# Minibinder design against a Flavobacterium NIPSNAP protein

The site on this Flavobacterium NIPSNAP protein posed a mixed chemical problem. Its helices presented acidic and basic side chains close together, among aliphatic and aromatic ones, beside a strand edge with backbone available for hydrogen bonding. A binder had to accommodate both charges while covering the nonpolar surface.

Target sequence: MITCHLKYTIDPYLVSLFEQYGKLWIDLVNRFGGQHHGYFLPSEGANNIPYALFSFPSLAEYESYRKSILTDKECIEAFKLGEQSKCILSYEGTFLRPVLN

Starting binder, 92 residues: SEKNFLINFEYPGGNLPGRIYSEDGKAVEFMFPVSKKKKEKALKKLEEKKNSLKSVEKLKKFFSEEILEFADHPQKEELAKSVSEALDVFKN

The two are predicted to dock like this:
């Protein structure tokens, strides 16, 4: 099991568009064999640093997922939302080994 | 000390690169948008250089300086900072 940790920098005026983007990817990741744990937006103050977490059984399966989504119609449309809205200024993705009960 | 890295790219509409893996099992991805027009030139430069990118410092110099001109991003200094921070995952 591998967990991807995403740290975004977003445009604080485009939070609603980022929320739409995140809801699309929750469904898409789950459809492609992942387990999405959610998007976590700032709850207090002016903060433009949201986080997301999702898991795959291995990095090999994550790579297979990334390859598959490049030709999937719904994933291509979700990528277009991110590109056209310009809500995401940057992101950093790291891969963690989960410790769970 | 030197490490080998595997750099995966994404197509279409994806960032360049997609993901970077180190031989010791660490991985990172980061945003590096490249316009369709500049993508082939950026990929060619990476392909020529990738086998010499054997340290975190060389990776940072490449992605945050040497190919930064190919980035299609309104705030290249912020992008370079984000990429440098992401690559710190490979530090011991």

All structures and binding effects described here came from computation, and none was measured. In the starting model, the binder's third strand paired with the target backbone at Tyr91 and Gly93, while its first two strands faced the target helix bearing Glu63 and Arg66. Every mutation was made in the binder and judged against the working design, the best one up to that point.

Trial 1. Asn8 to Arg was combined with Phe30 to Val. In the first strand, Asn8 had hydrogen-bonded to the target's Glu63, while Phe30, in the third, only grazed the target's Tyr91. The pair was expected to help, and both mutations entered the working design. Arg8 formed a salt bridge with Glu63, despite the target's nearby Lys67, and Val30 remained marginal. The charge pairing was a plausible cause, although neither mutation was tested alone.

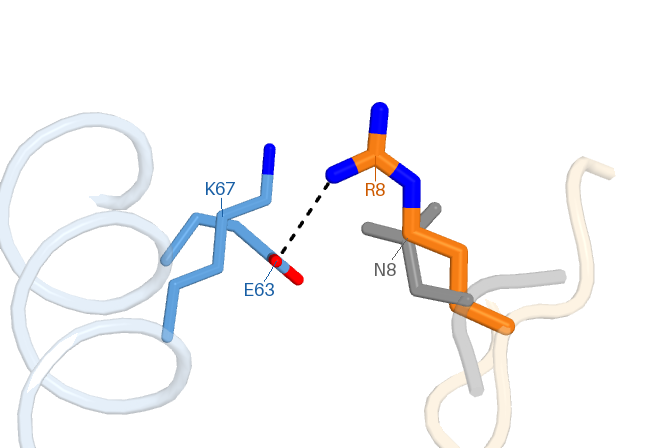
Asn8 to Arg beside the target's Glu63 and Lys67, with the old side chain in gray, the new one in orange and target residues in blue. Dashes in these pictures mark polar contacts in a single prediction; the description keeps to bonds found in a majority of the models.

Trial 2. Arg8 to Glu and Pro74 to Arg altered the salt bridge partner of the target's Glu63 and a loop residue resting on the target's Leu89. Together they were expected to hurt badly and were discarded. Glu8 put negative charge beside Glu63, while Arg74 left Leu89 and paired with the target's Asp11. Repulsion, lost packing or both could have been responsible.

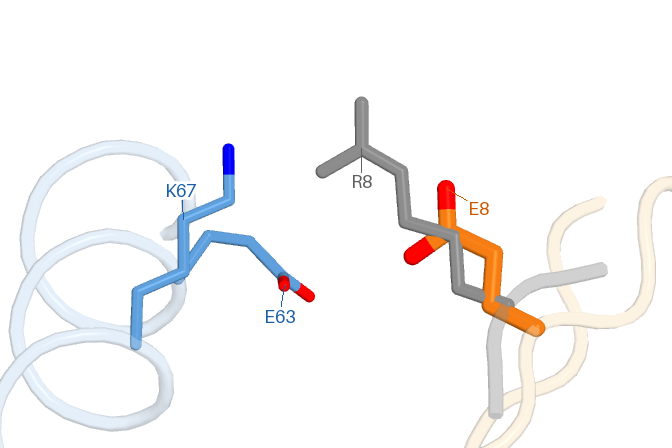
Arg8 to Glu, with the target's Glu63 and Lys67.

Trial 3. Gly13 to Arg was made with Met31 to Ile. The loop glycine had scarcely reached the target's Glu83, whereas Met31 lay against the target's Ile88, Ser90 and Tyr91 and paired with the Tyr91 backbone. This variant was expected to hurt severely and was dropped. It could not be placed reliably on the target, so no contacts explained the loss.

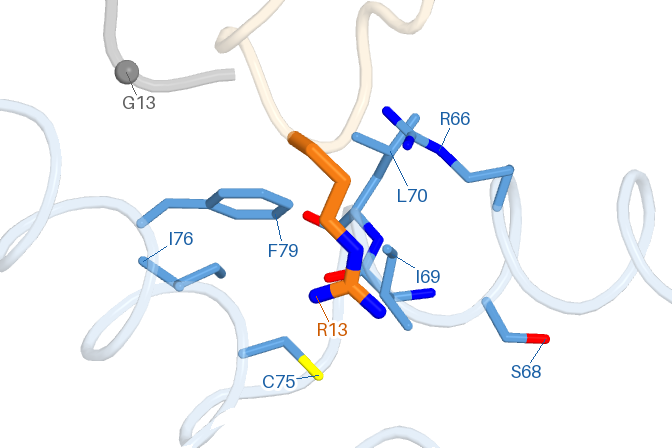
Gly13 to Arg laid onto the earlier design's pose, near target residues including Arg66, Leu70, Ile76 and Phe79.

Trial 4. Tyr21 to Glu replaced a second-strand hydrogen bond partner of the target's Glu63, and Phe32 to Tyr changed a residue that brushed the target's Leu89 and Ser90. The combination was set aside because it was expected to hurt greatly. Tyr32 stayed peripheral, but Glu21 exchanged the hydrogen bond for an acid facing an acid, making it the likelier cause.

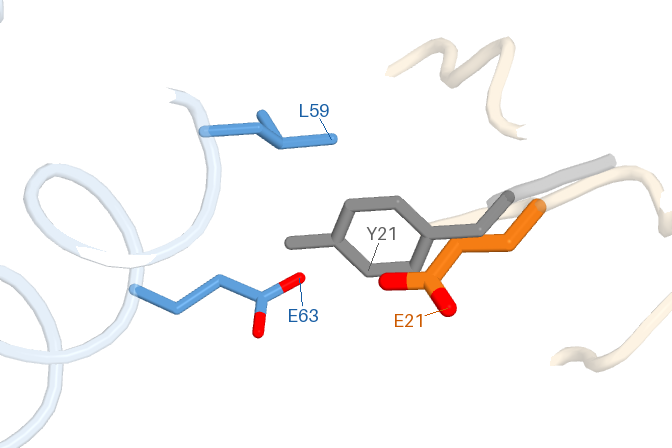
Tyr21 to Glu, with the target's Leu59 and Glu63.

Trial 5. Pro74 to Gly changed only the loop residue lying on the target's Leu89. It was expected to hurt a great deal, and the proline stayed. No dependable binding geometry emerged. Proline offers both a nonpolar ring and a restrained backbone, and glycine may have failed by providing neither.

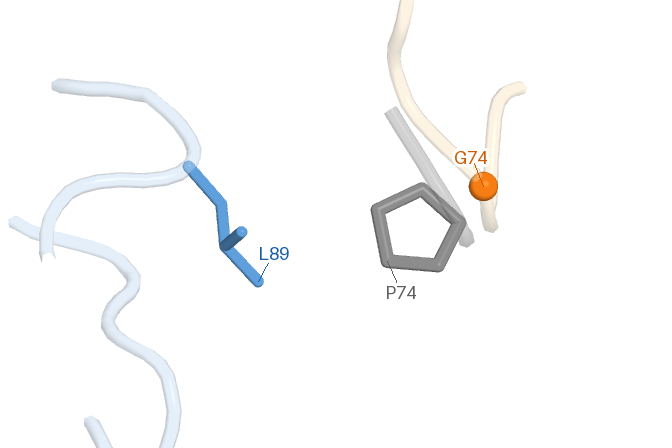
Pro74 to Gly, with the target's Leu89.

Trial 6. Pro17 to Tyr changed a second-strand residue that had only slight contact with the target's Arg66. The mutation was expected to help greatly and joined the working design. Tyr17 packed against the target's Arg66, Phe79 and Tyr91, and the binder's Glu29 gained a hydrogen bond to Tyr91 while losing its salt bridge with Arg66. The ring probably filled underused space between the target's helices and strand, and removing a proline may also have steadied the binder's sheet.

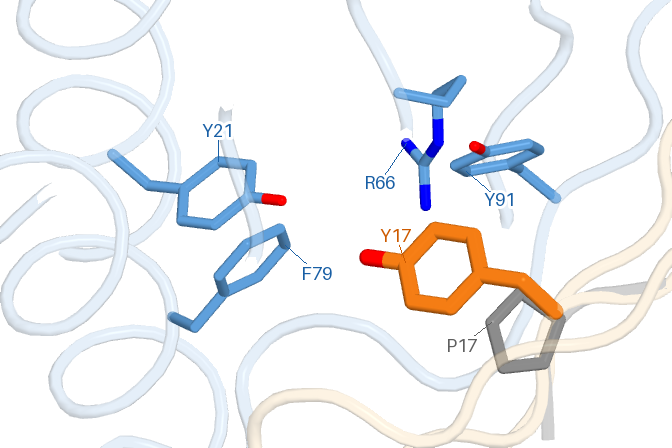
Pro17 to Tyr, with the target's Tyr21, Arg66, Phe79 and Tyr91.

Trial 7. Tyr17 to Arg exchanged the ring touching the target's Arg66, Phe79 and Tyr91 for a long cation. This was expected to hurt, so the tyrosine remained. Arg17 kept only the Arg66 contact, now between like charges, which suggested that length could not substitute for a neutral aromatic surface.

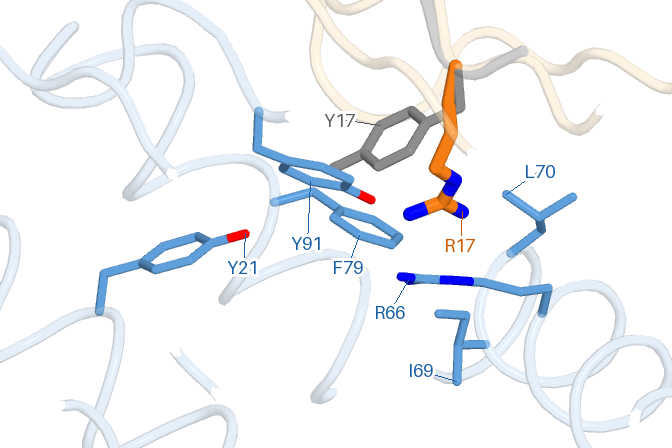
Tyr17 to Arg amid the target's Tyr21, Arg66, Ile69, Leu70, Phe79 and Tyr91.

Trial 8. Glu29 to Phe replaced a third-strand residue that hydrogen-bonded to the target's Tyr62 and Tyr91 and paired with its Gly93 backbone. Expected to hurt substantially, the mutation was not kept. The binder shifted, and Phe29 settled against the target's Cys4, Leu6, Tyr91, Gly93 and Phe95, with its backbone now bonded to Tyr91. The new packing apparently did not repay the lost side-chain hydrogen bonds and altered strand pairing.

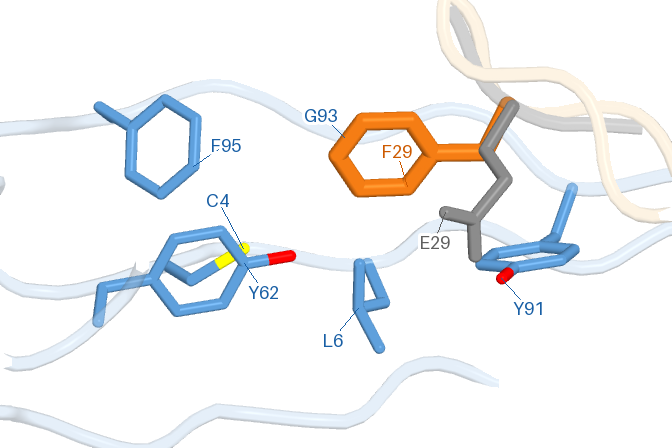
Glu29 to Phe, with the old binder laid onto the new pose and the target's Cys4, Leu6, Tyr62, Tyr91, Gly93 and Phe95 drawn.

Trial 9. Gly13 to Arg was made alone, where the glycine skimmed the target's Phe79 and Glu83. It was expected to hurt and was left out. Arg13 touched both residues and formed a salt bridge with Glu83, but the binder's Pro12 and Tyr17 lost contact with Phe79. The new ion pair seemed to be worth less than the packing it displaced.

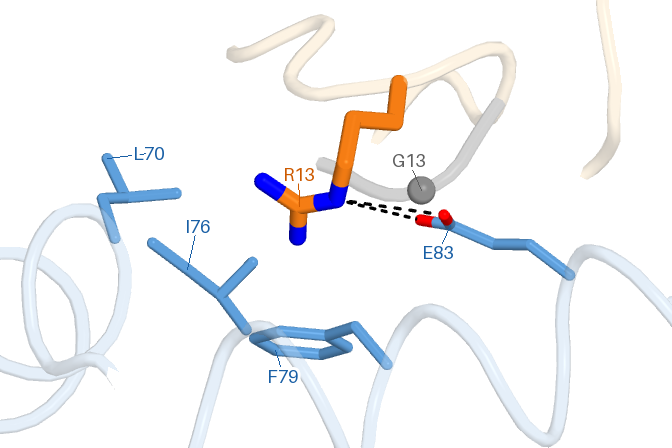
Gly13 to Arg, with the target's Leu70, Ile76, Phe79 and Glu83.

Trial 10. Ala27 to Leu enlarged a third-strand side chain lying against the target's Leu59 and Phe95. The change was expected to hurt markedly, and alanine was retained. Leu27 touched the target's Tyr62 and Phe95, while the binder's Arg19 came away from Tyr62 and its Tyr17 from Arg66. The extra bulk probably crowded the neighboring contacts.

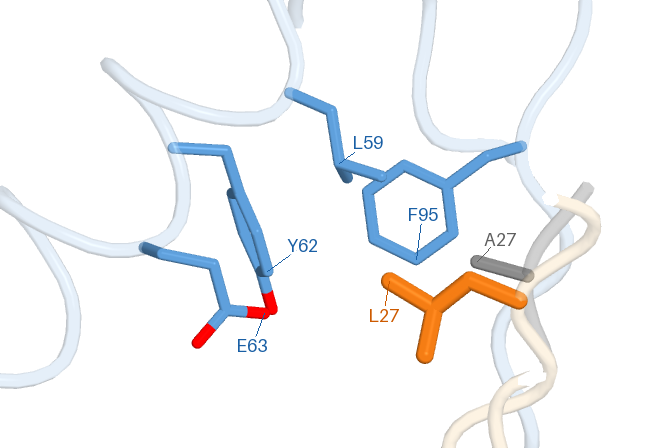
Ala27 to Leu, with the target's Leu59, Tyr62, Glu63 and Phe95.

Trial 11. Glu23 to Asp shortened a loop residue with no persistent target contact. It was expected to make little difference, and the working design stood. Asp23 also stayed clear of the target, consistent with a position outside the interface.

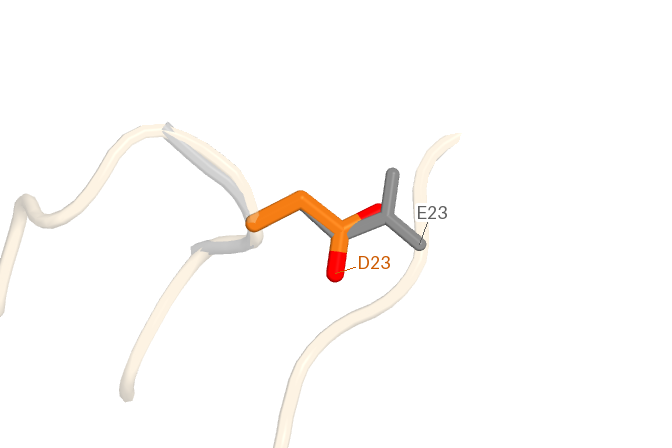
Glu23 to Asp, with no target residue close enough to draw.

Trial 12. Ala27 to Gly came with Ala86 to Leu. The first alanine touched the target's Leu59 and Phe95, and the second, in the third helix, touched the target's Glu92. The pair was expected neither to help nor to hurt and was not adopted. Gly27 made only glancing contacts, the binder's Tyr21 reached Phe95, and Leu86 stayed on Glu92. A smaller residue at 27 appeared tolerable, though the two effects could have offset each other.

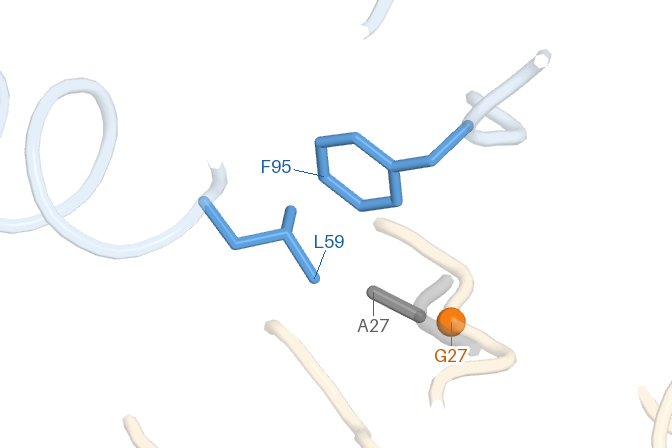
Ala27 to Gly, with the target's Leu59 and Phe95.

Trial 13. Tyr17 to Trp and Arg19 to His changed two second-strand residues. Tyr17 had contacted the target's Arg66, Phe79 and Tyr91, while Arg19 packed against the target's Tyr62 and Arg66 and formed a salt bridge with Glu63. The mutations were jointly expected to hurt, and neither was kept. Trp17 retained Arg66 and hydrogen-bonded to Tyr91, but traded Phe79 for the target's Ile69 and Leu70. His19 hydrogen-bonded to Arg66 and gave up Glu63 and Tyr62. Losses at either position could have accounted for the result.

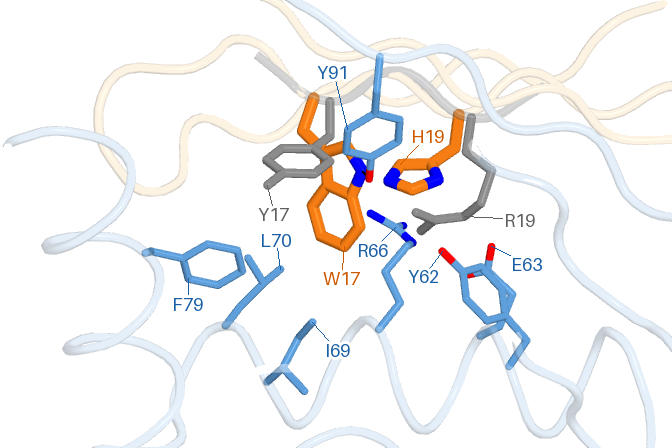
Tyr17 to Trp and Arg19 to His, with target residues including Tyr62, Glu63, Arg66, Leu70, Phe79 and Tyr91.

Trial 14. Tyr21 to Ser was paired with Ser82 to Thr. The tyrosine had covered the target's Leu59 and hydrogen-bonded to its Glu63, and the helical serine rested on the target's Glu92. This design was expected to hurt heavily and went no further. Thr82 gained a hydrogen bond to Glu92, but Ser21 made no lasting contact. A hydroxyl without the ring's reach was probably insufficient, although the mutations were not separated.

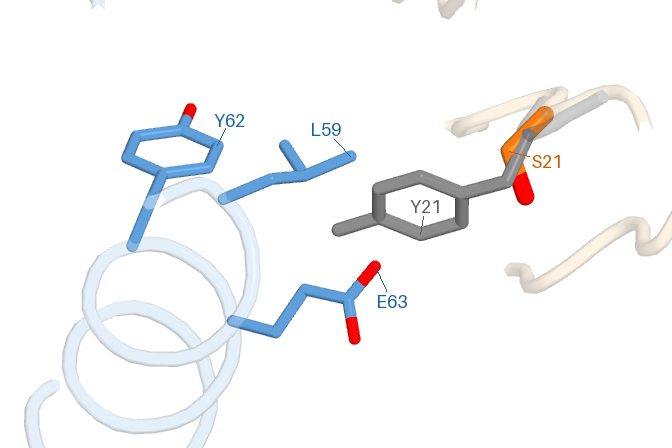
Tyr21 to Ser, with the target's Leu59, Tyr62 and Glu63.

Trial 15. Glu10 to Gln neutralized a first-strand residue that formed a salt bridge with the target's Arg66, touched its Leu70 and lay near its Glu63. The expected effect was negligible, so the glutamate stayed. Gln10 preserved the packing and hydrogen-bonded to both the side chain and backbone of Arg66. Those bonds, with less repulsion from Glu63, may have balanced the lost salt bridge.

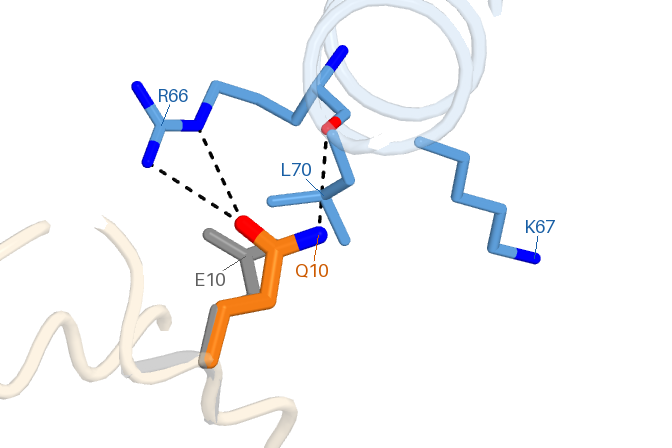
Glu10 to Gln, with the target's Arg66, Lys67 and Leu70.

Trial 16. Ala27 to Lys and Ala86 to Val enlarged the alanine beside the target's Leu59 and Phe95 and the one beside its Glu92. They were expected to hurt considerably and were rejected. Lys27 formed a salt bridge with the target's Glu63 but lost Leu59, and the binder's Arg19 again left the target's Tyr62. Since Val86 kept its contact and leucine alone at 27 had also fared poorly, crowding at 27 was the likelier explanation.

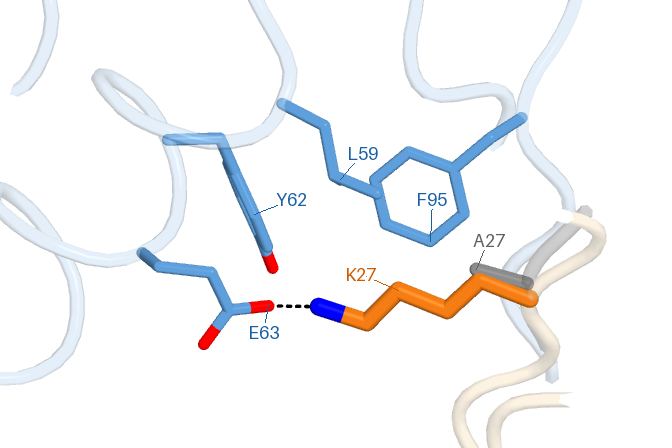
Ala27 to Lys, with the target's Leu59, Tyr62, Glu63 and Phe95.

Trial 17. Met31 to Ile was made alone, at a residue that packed against the target's Ile88 and Tyr91 and paired with the Tyr91 backbone. It was expected to hurt sharply, and methionine was kept. Ile31 held on to Tyr91 but no longer reached Ile88, while the binder's Glu29 lost Tyr91 and its Tyr17 lost the target's Phe79. The shorter, branched side chain probably fitted poorly, which may also have contributed to the outcome of trial 3.

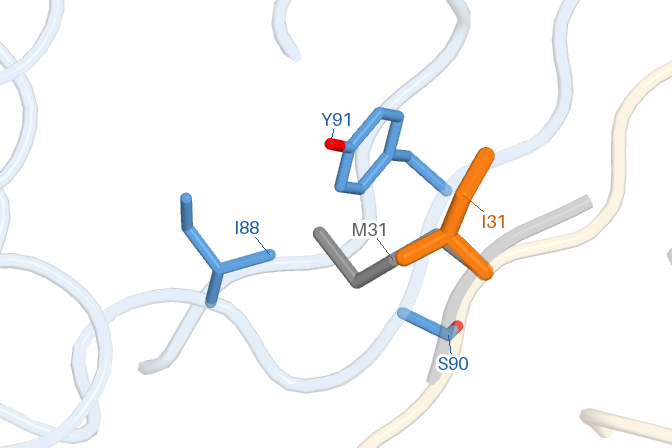
Met31 to Ile, with the target's Ile88, Ser90 and Tyr91.

The best design overall came from trial 6 and carried Asn8 to Arg, Phe30 to Val and Pro17 to Tyr. It was predicted to bind far better than the starting design, with a confidently modelled interface.

Final binder: SEKNFLIRFEYPGGNLYGRIYSEDGKAVEVMFPVSKKKKEKALKKLEEKKNSLKSVEKLKKFFSEEILEFADHPQKEELAKSVSEALDVFKN

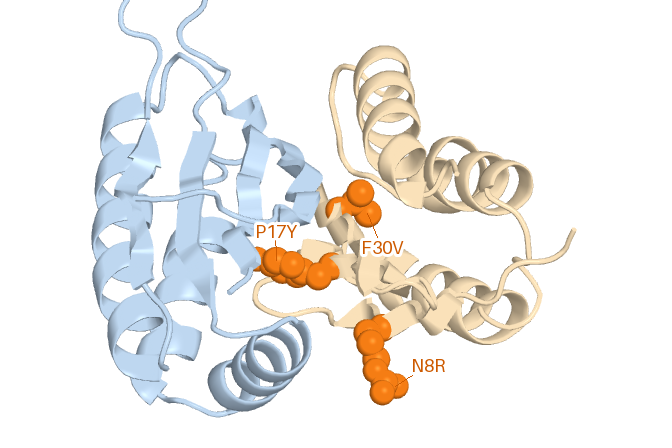
The final complex, with the target in pale blue, the binder in pale orange and side chains that differ from the start as orange spheres.

The predictions favored a binder strand paired with the target's Tyr91 and Gly93, carrying a hydrogen-bonding glutamate at 29 and a long, unbranched methionine at 31. They favored tyrosine at binder position 17, spanning the target's Arg66, Phe79 and Tyr91, and proline at 74 against the target's Leu89. Around the target's Glu63, the preferred set was Arg8, Arg19 and Tyr21, though each was varied only alongside another mutation. Binder position 10 accepted glutamate or glutamine, while 13 did best as glycine and 27 with a very small residue. The predictions argued against acids at 8 or 21, bulk at 27, and new salt bridges gained at the expense of existing packing.